Biochemist: A phenylalanine on one of the target's helices lies beside the edge of a β-sheet. What protein is this, and what binds there?

Structural biologist: It is a universal stress protein from Actinomycetota, paired with a designed 69-residue minibinder. Every structure here, and every gain, loss or lack of change, is estimated by computation rather than measured.

Biochemist: The target sequence is: MRIRKLLLPTDGSEPARAAENMAVAFCNSMPECEVEVVTVIHPRQHIYSRSVPFAVQSTEEDVKRARALLSEVGDRVRSQITNPRASVYEQLLEHSSPATAIIQEAEISGEKTLIVIGNRGLGGFAGLALGSVSNQVLHGAKGPVLVAKVGDN

The starting binder is: DEVDVVMVFPHDNDSFALEYDPEDKKIKVYSIKDGKKKELTEEELKQLSPEVLEYLLELISLIKKIFLK

The predicted pose of the binder on its target:
């Protein structure tokens, strides 16, 4: 069974940039490739939830920032893609848990999807260097996850 | 100077990891159980389910194409 889609979460961080570079490298080496760039923001209506304080809900400005980030990353990825059978598109996800949103999006996308995430440092799950979102994705994903590690040296 | 590549994927009650170390230019495969990883021997690799082995071979091929020219 061939991998045909890369799901690329981004938050604009240095680890996310490492994931971008790895996704481009993989896409350019695959026979065909769909790249979905996603970012996750909190839903705009959380007033009624005692577990999600009013101060954490997304605003119109947060949506604008997220869409600007998606556009920037999407454009950067497209500019580096040399594969004529590749496509790139962006998706804004609204969820209180970034890891859950990423896992659910990968499940919707199907079993030919590879999640590509970045990480920093060493340690964590089975000796892998994991941030909190990366760790949660690896624990909950039902398909493959590629971790692009940012080197220390 | 290169970024290490680590691929982890679940299968049934176990997980597997594929590791490429640019210093060694070697690809290693591990099984992960209860949070502990164990490097698989060639014999153990041959005993993997066809689904897992197919994923591993495809990923290994891509890593070689990208990093081992």
């Amino acid at each position: 069974m061939r991998i045909r889609k890369l799901l690329l979460p981004t938050d604009g961080s240095e680890p996310a940039r490492a994931a971008e570079n790895m996704a481009v490298a993989f896409c350019n080496s695959m026979p065909e490739c769909e790249v979905e760039v996603v970012t996750v923001i909190h839903p705009r209506q959380h007033i009624y939830s005692r577990s999600v304080p009013f101060a954490v809900q997304s605003t119109e400005e947060d949506v604008k920032r997220a869409r600007a980030l998606l556009s920037e990353v999407g454009d950067r990825v497209r500019s580096q893609i040399t594969n004529p059978r590749a496509s790139v598109y962006e998706q804004l996800l609204e969820h209180s848990s970034p890891a859950t949103a990423i896992i659910q999006e990968a499940e919707i996308s199907g079993e030919k999807t590879l999640i590509v995430i970045g990480n920093r440092g060493l340690g964590g799950f089975a000796g892998l260097a994991l941030g909190s979102v990366s760790n949660q994705v690896l624990h909950g994903a039902k398909g493959p996850v590629l971790v692009a590690k940012v080197g220390d040296n | 100077d290169e970024v290490d590549v680590v691929m982890v994927f679940p299968h049934d009650n176990d997980s597997f990891a594929l590791e490429y170390d640019p210093e060694d230019k070697k690809i290693k495969v591990y099984s992960i159980k209860d949070g502990k990883k164990k490097e698989l021997t060639e014999e153990e690799l041959k005993q993997l389910s066809p689904e897992v082995l197919e994923y591993l071979l495809e990923l290994i091929s891509l890593i070689k194409k990208i990093f081992l020219k």

How do they meet?

Structural biologist: The binder's first strand pairs with the target's edge strand, its Val6 and Val8 making backbone hydrogen bonds to target Val147 and Val145. Its second helix lies against the target's N-terminus and the helix bearing that phenylalanine, Phe26. Each trial makes swaps in the reference, the best binder so far, and is compared with it.

Biochemist: What happens with I32T and E58A together?

Structural biologist: The pair is predicted to bind worse. Binder Ile32 rests on target Phe125, while Glu58, on the helix, lies against target Arg2 and hydrogen-bonds to the Ile3 backbone. The smaller threonine makes no lasting contact, and alanine only grazes target Met1. Either loss could be responsible.

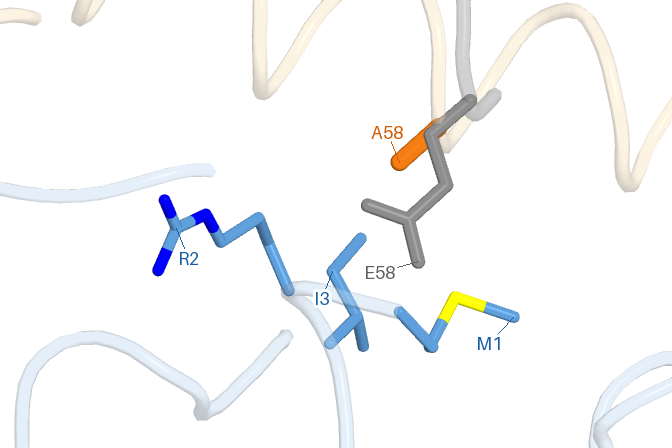
E58A near target Met1, Arg2 and Ile3, with the old side chain gray, the new one orange and target residues blue. Dashes in these pictures mark polar contacts in a single prediction; the text goes by what most predictions agree on, which may be fewer bonds.

Biochemist: And K65E, on the same helix?

Structural biologist: The predicted effect is neutral. Glutamate still touches target Ser29 but lacks lysine's hydrogen bond to its backbone, so that bond seems dispensable.

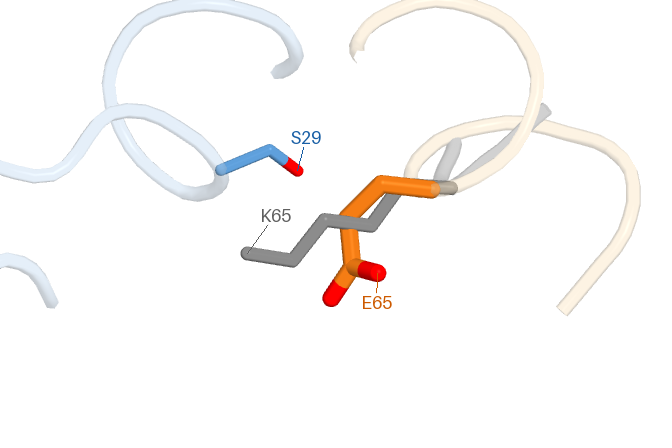
K65E beside target Ser29.

Biochemist: What about F9L with E54Q?

Structural biologist: Predicted binding is about the same. On the binder's first strand, leucine covers target Pro144 as phenylalanine does. On the helix, Gln54 reaches target Met1, where glutamate has no stable partner, without a net benefit.

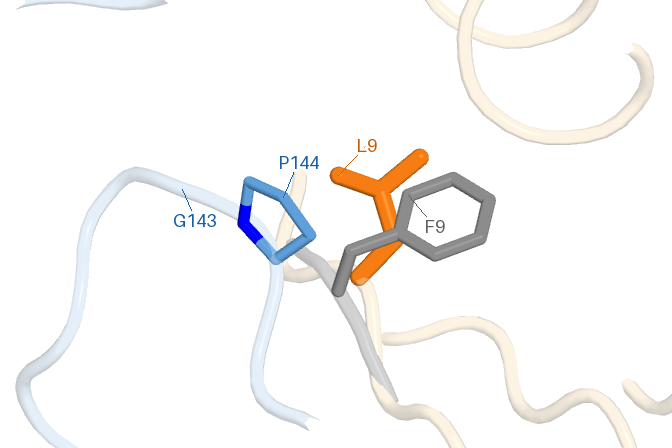
F9L beside target Gly143 and Pro144.

Biochemist: How do D1Y and L59M fare?

Structural biologist: They are computed to be neutral together. The binder's first residue stays clear of the target in either form. On its helix, Leu59 sits against target Ile3, whereas methionine only brushes Ile3, Phe26 and Leu114.

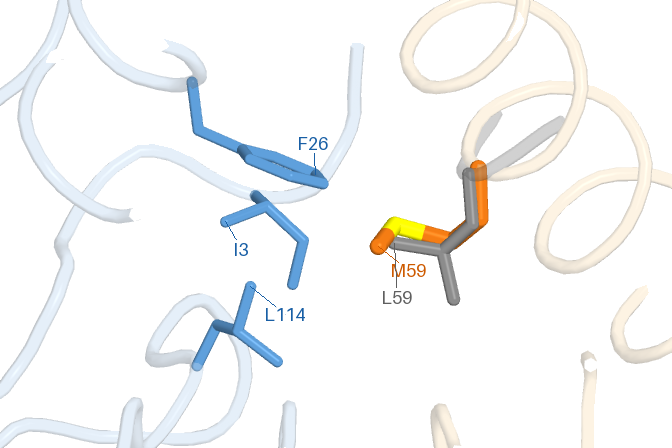
L59M among target Ile3, Phe26 and Leu114.

Biochemist: And L59M alone?

Structural biologist: There is little predicted change. Methionine skims target Ile3, so a flexible chain seems to offer nothing over leucine here.

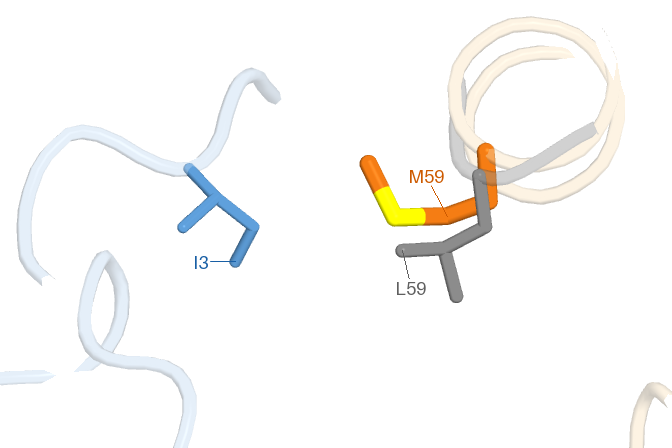
L59M next to target Ile3.

Biochemist: What does K37Y do, on the binder's fourth strand?

Structural biologist: Its predicted effect is negligible. Lysine hardly reaches target Ala126, while tyrosine settles against Phe125. Binder Tyr30 also meets that ring, but Ile32 leaves it, so the contacts may simply offset one another.

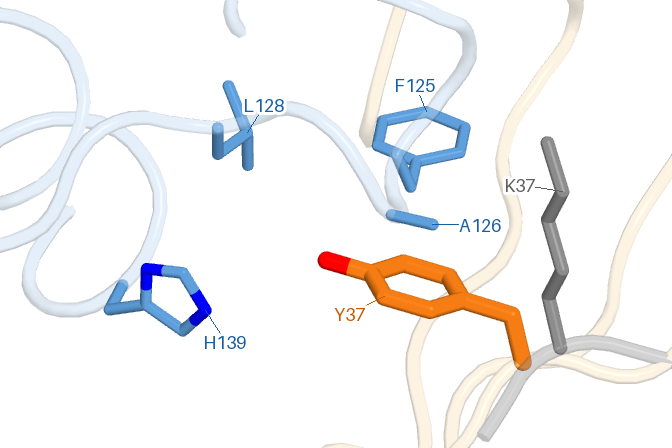
K37Y with target Phe125, Ala126, Leu128 and His139.

Biochemist: What about V6K, in the pairing strand?

Structural biologist: It is predicted to bind about as well as the reference, although binder Ile32 loses target Phe125. The hydrogen bond to target Val147 survives, as it uses backbone atoms that lysine supplies just as valine does.

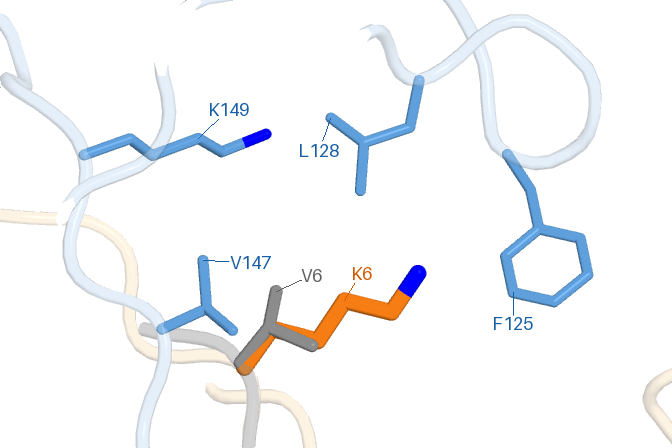
V6K with target Phe125, Leu128, Val147 and Lys149.

Biochemist: And D1E with F9D?

Structural biologist: The computed effect is neutral. Binder position 1 still touches nothing, and the charged Asp9 gives up phenylalanine's contact with target Pro144. The binder also shifts, losing its backbone bond to target Val147 and contacts with Met22 and Leu114. The contacts don't explain why this costs so little.

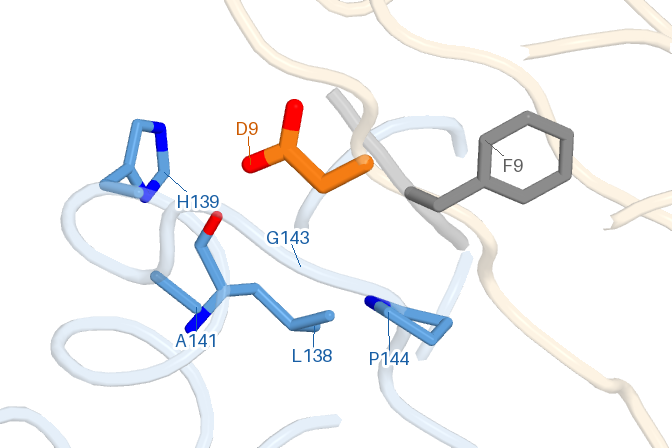
F9D near target Leu138, His139, Ala141, Gly143 and Pro144.

Biochemist: What comes of E58R?

Structural biologist: That swap is computed to be unfavorable. Arginine loses glutamate's contact with target Arg2 and its bond to the Ile3 backbone, and just grazes Met1. A positive side chain probably suits Arg2 poorly and cannot accept a backbone hydrogen bond. Elsewhere, binder Glu2 comes close to the like-charged target Asp152.

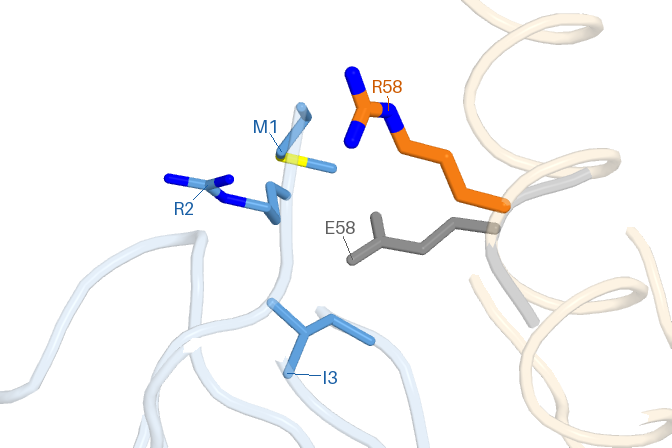
E58R beside target Met1, Arg2 and Ile3.

Biochemist: What about M7I, in the first strand?

Structural biologist: It is predicted to bind far better, and becomes the reference. Methionine touches target Leu114 and Leu146; isoleucine keeps Leu146 and exchanges Leu114 for Phe26. Isoleucine branches at its β-carbon, which favors strand geometry, so it may steady the pairing strand while fitting this nonpolar patch.

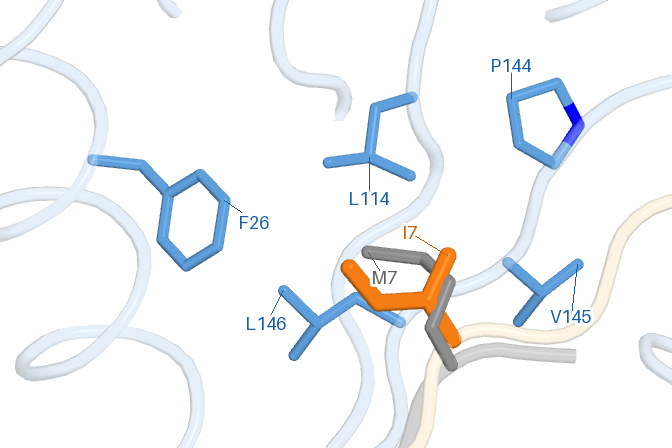
M7I with target Phe26, Leu114, Pro144, Val145 and Leu146.

Biochemist: And I7L in that new reference?

Structural biologist: The predicted effect is negative. Leucine keeps target Leu146 but returns from Phe26 to Leu114, and binder Glu58 loses Arg2. These side chains are isomers, so the branch point seems to matter more than size or greasiness.

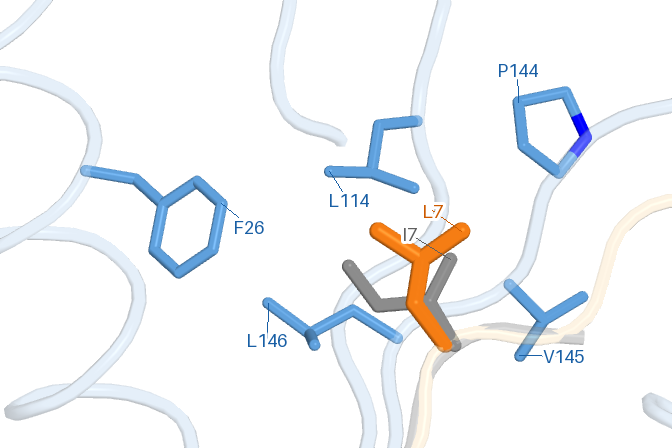
I7L with target Phe26, Leu114, Pro144, Val145 and Leu146.

Biochemist: How about V8K with E19S?

Structural biologist: Together they are computed to be neutral. Like valine, binder Lys8 pairs with target Val145 and touches Leu138; it drops Phe125 but adds a bond to the Leu138 backbone. On the binder's second strand, Ser19 loses glutamate's contacts with target Gly124 and Phe125, including a hydrogen bond. Gains and losses may cancel.

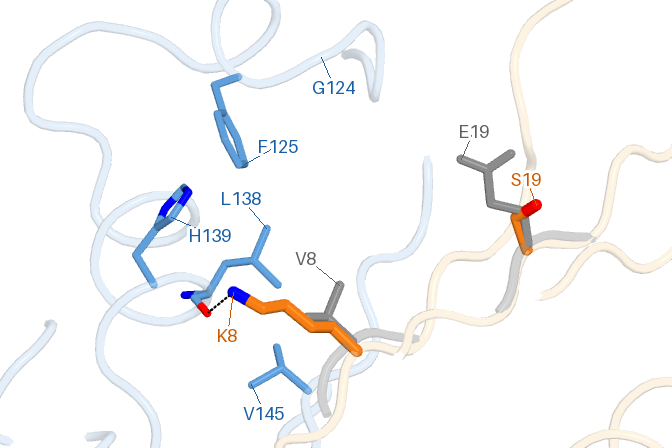
V8K and E19S with target Gly124, Phe125, Leu138, His139 and Val145.

Biochemist: What does I66M do, near the end of the binder's helix?

Structural biologist: It is predicted to bind far worse. Isoleucine nestles against target Ala25, Phe26 and Ser29, and methionine retains Ala25 and Phe26. That small difference hardly explains the drop; a long, flexible chain may fit poorly between the helices.

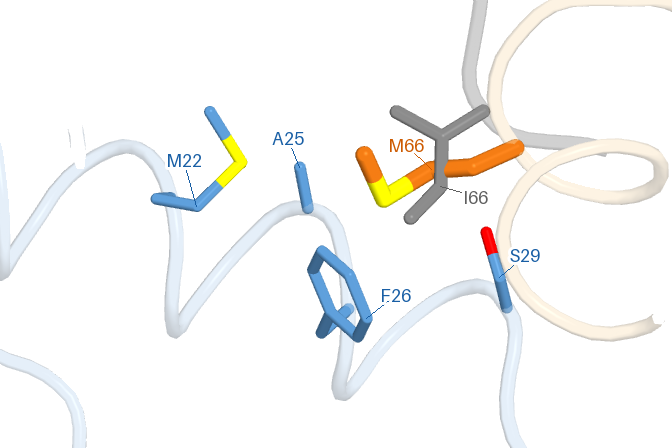
I66M against target Met22, Ala25, Phe26 and Ser29.

Biochemist: And I7M with K37I?

Structural biologist: This pair is computed to be strongly unfavorable. Binder Met7 touches target Phe26 and Leu146, as isoleucine does, plus Leu114. Position 37 meets target Phe125 either way, and binder Leu62 loses Met30. Undoing M7I is the likelier cause, though K37I is not tested alone. Merely reaching Phe26 seems insufficient.

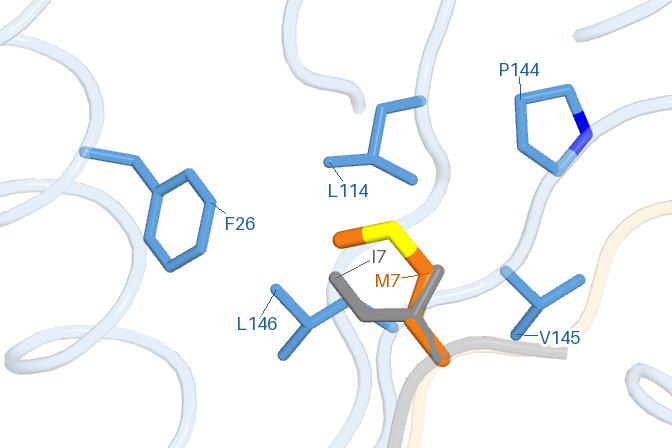
I7M with target Phe26, Leu114, Pro144, Val145 and Leu146.

Biochemist: What about L59F with I66V?

Structural biologist: The predicted effect is positive, and both swaps enter the reference. Binder Leu59 has only a glancing contact with target Ile3, while phenylalanine spans Ile3, Leu114 and Pro144, plausibly filling a nonpolar hollow. Val66 keeps target Ala25 and Phe26 but releases Ser29, and binder Ile7 loses Phe26. Neither swap can take the credit alone. Since valine also lacks the Ser29 contact, methionine's problem at 66 is more likely its shape.

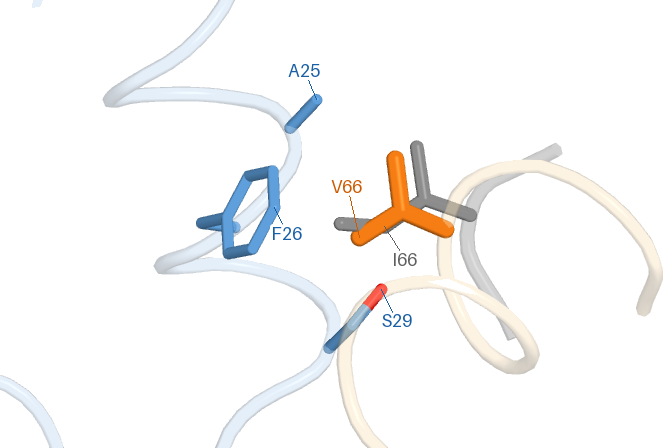
I66V against target Ala25, Phe26 and Ser29.

Biochemist: How does V6Y compare with that design?

Structural biologist: It is predicted to bind much the same. Tyrosine keeps the backbone bond to target Val147 and adds a contact with Leu128. As with lysine, the side chain seems secondary here.

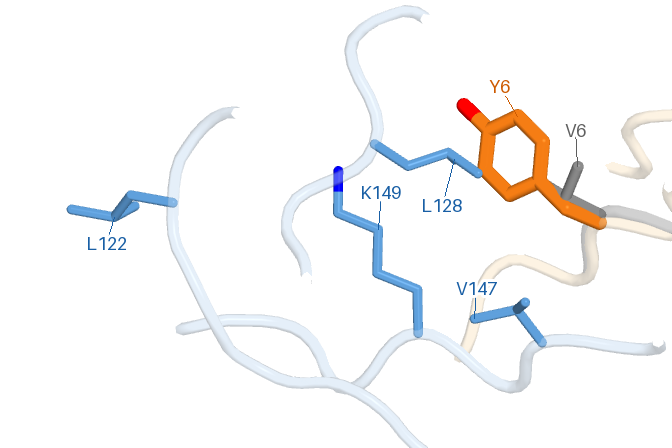
V6Y with target Leu122, Leu128, Val147 and Lys149.

Biochemist: And F9W with I32L?

Structural biologist: The computed change is negligible. Binder Trp9 stays on target Pro144 and Leu32 on Phe125, so each nonpolar replacement appears to do its predecessor's job. Binder Glu54 exchanges its hold on target Met1 for a salt bridge with Arg2.

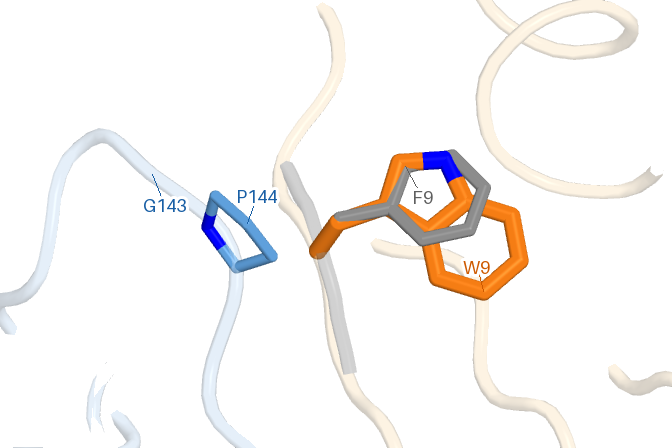
F9W beside target Gly143 and Pro144.

Biochemist: What about E58Y?

Structural biologist: Its predicted effect is neutral. Tyrosine preserves glutamate's contact with target Arg2 and a bond to the Ile3 backbone, and also lies against Met1 and Ile3. Alanine and arginine keep neither original interaction, which suggests that these matter more than a negative charge.

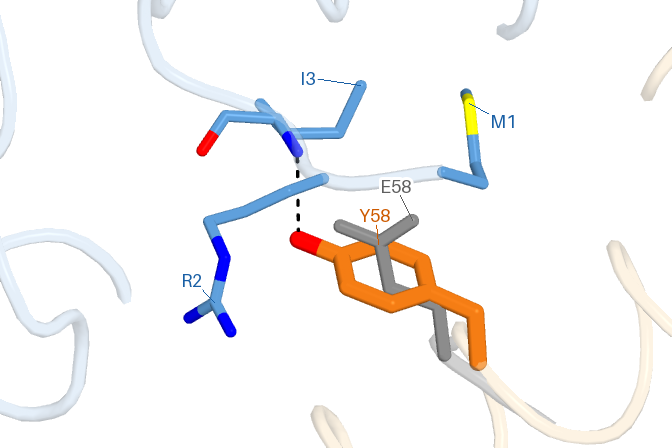
E58Y beside target Met1, Arg2 and Ile3.

Biochemist: Which design is best overall?

Structural biologist: The one carrying M7I, L59F and I66V. It is predicted to bind far better than the starting design, with a confidently modelled interface.

Its sequence is: DEVDVVIVFPHDNDSFALEYDPEDKKIKVYSIKDGKKKELTEEELKQLSPEVLEYLLEFISLIKKVFLK

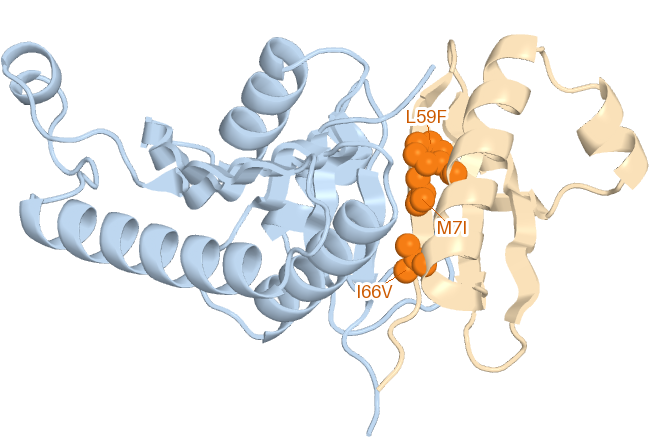
The final complex, with the target pale blue, the binder pale orange and side chains that differ from the start as orange spheres.

Biochemist: So what does this target want from a binder?

Structural biologist: The predictions favor a strand paired with the target's edge, through backbone bonds from binder positions 4, 6 and 8 to target Lys149, Val147 and Val145. Beside it, they favor nonpolar cover for target Met22, Phe26 and Leu146, supplied by binder Val5, Ile7, Leu62, Val66 and Phe67.

The clearest preference is β-branched isoleucine at binder position 7, rather than leucine or methionine. Phenylalanine at 59, reaching target Ile3, Leu114 and Pro144, is favored together with a compact valine at 66, where methionine is best avoided. Position 58 appears to need a side chain that lies against target Arg2 and hydrogen-bonds to the Ile3 backbone, as glutamate and tyrosine do. Arginine there is disfavored, as is alanine when combined with threonine at 32. Binder positions 1, 6, 9 and 65 look tolerant, and rearranging contacts around target Phe125 brings no predicted gain.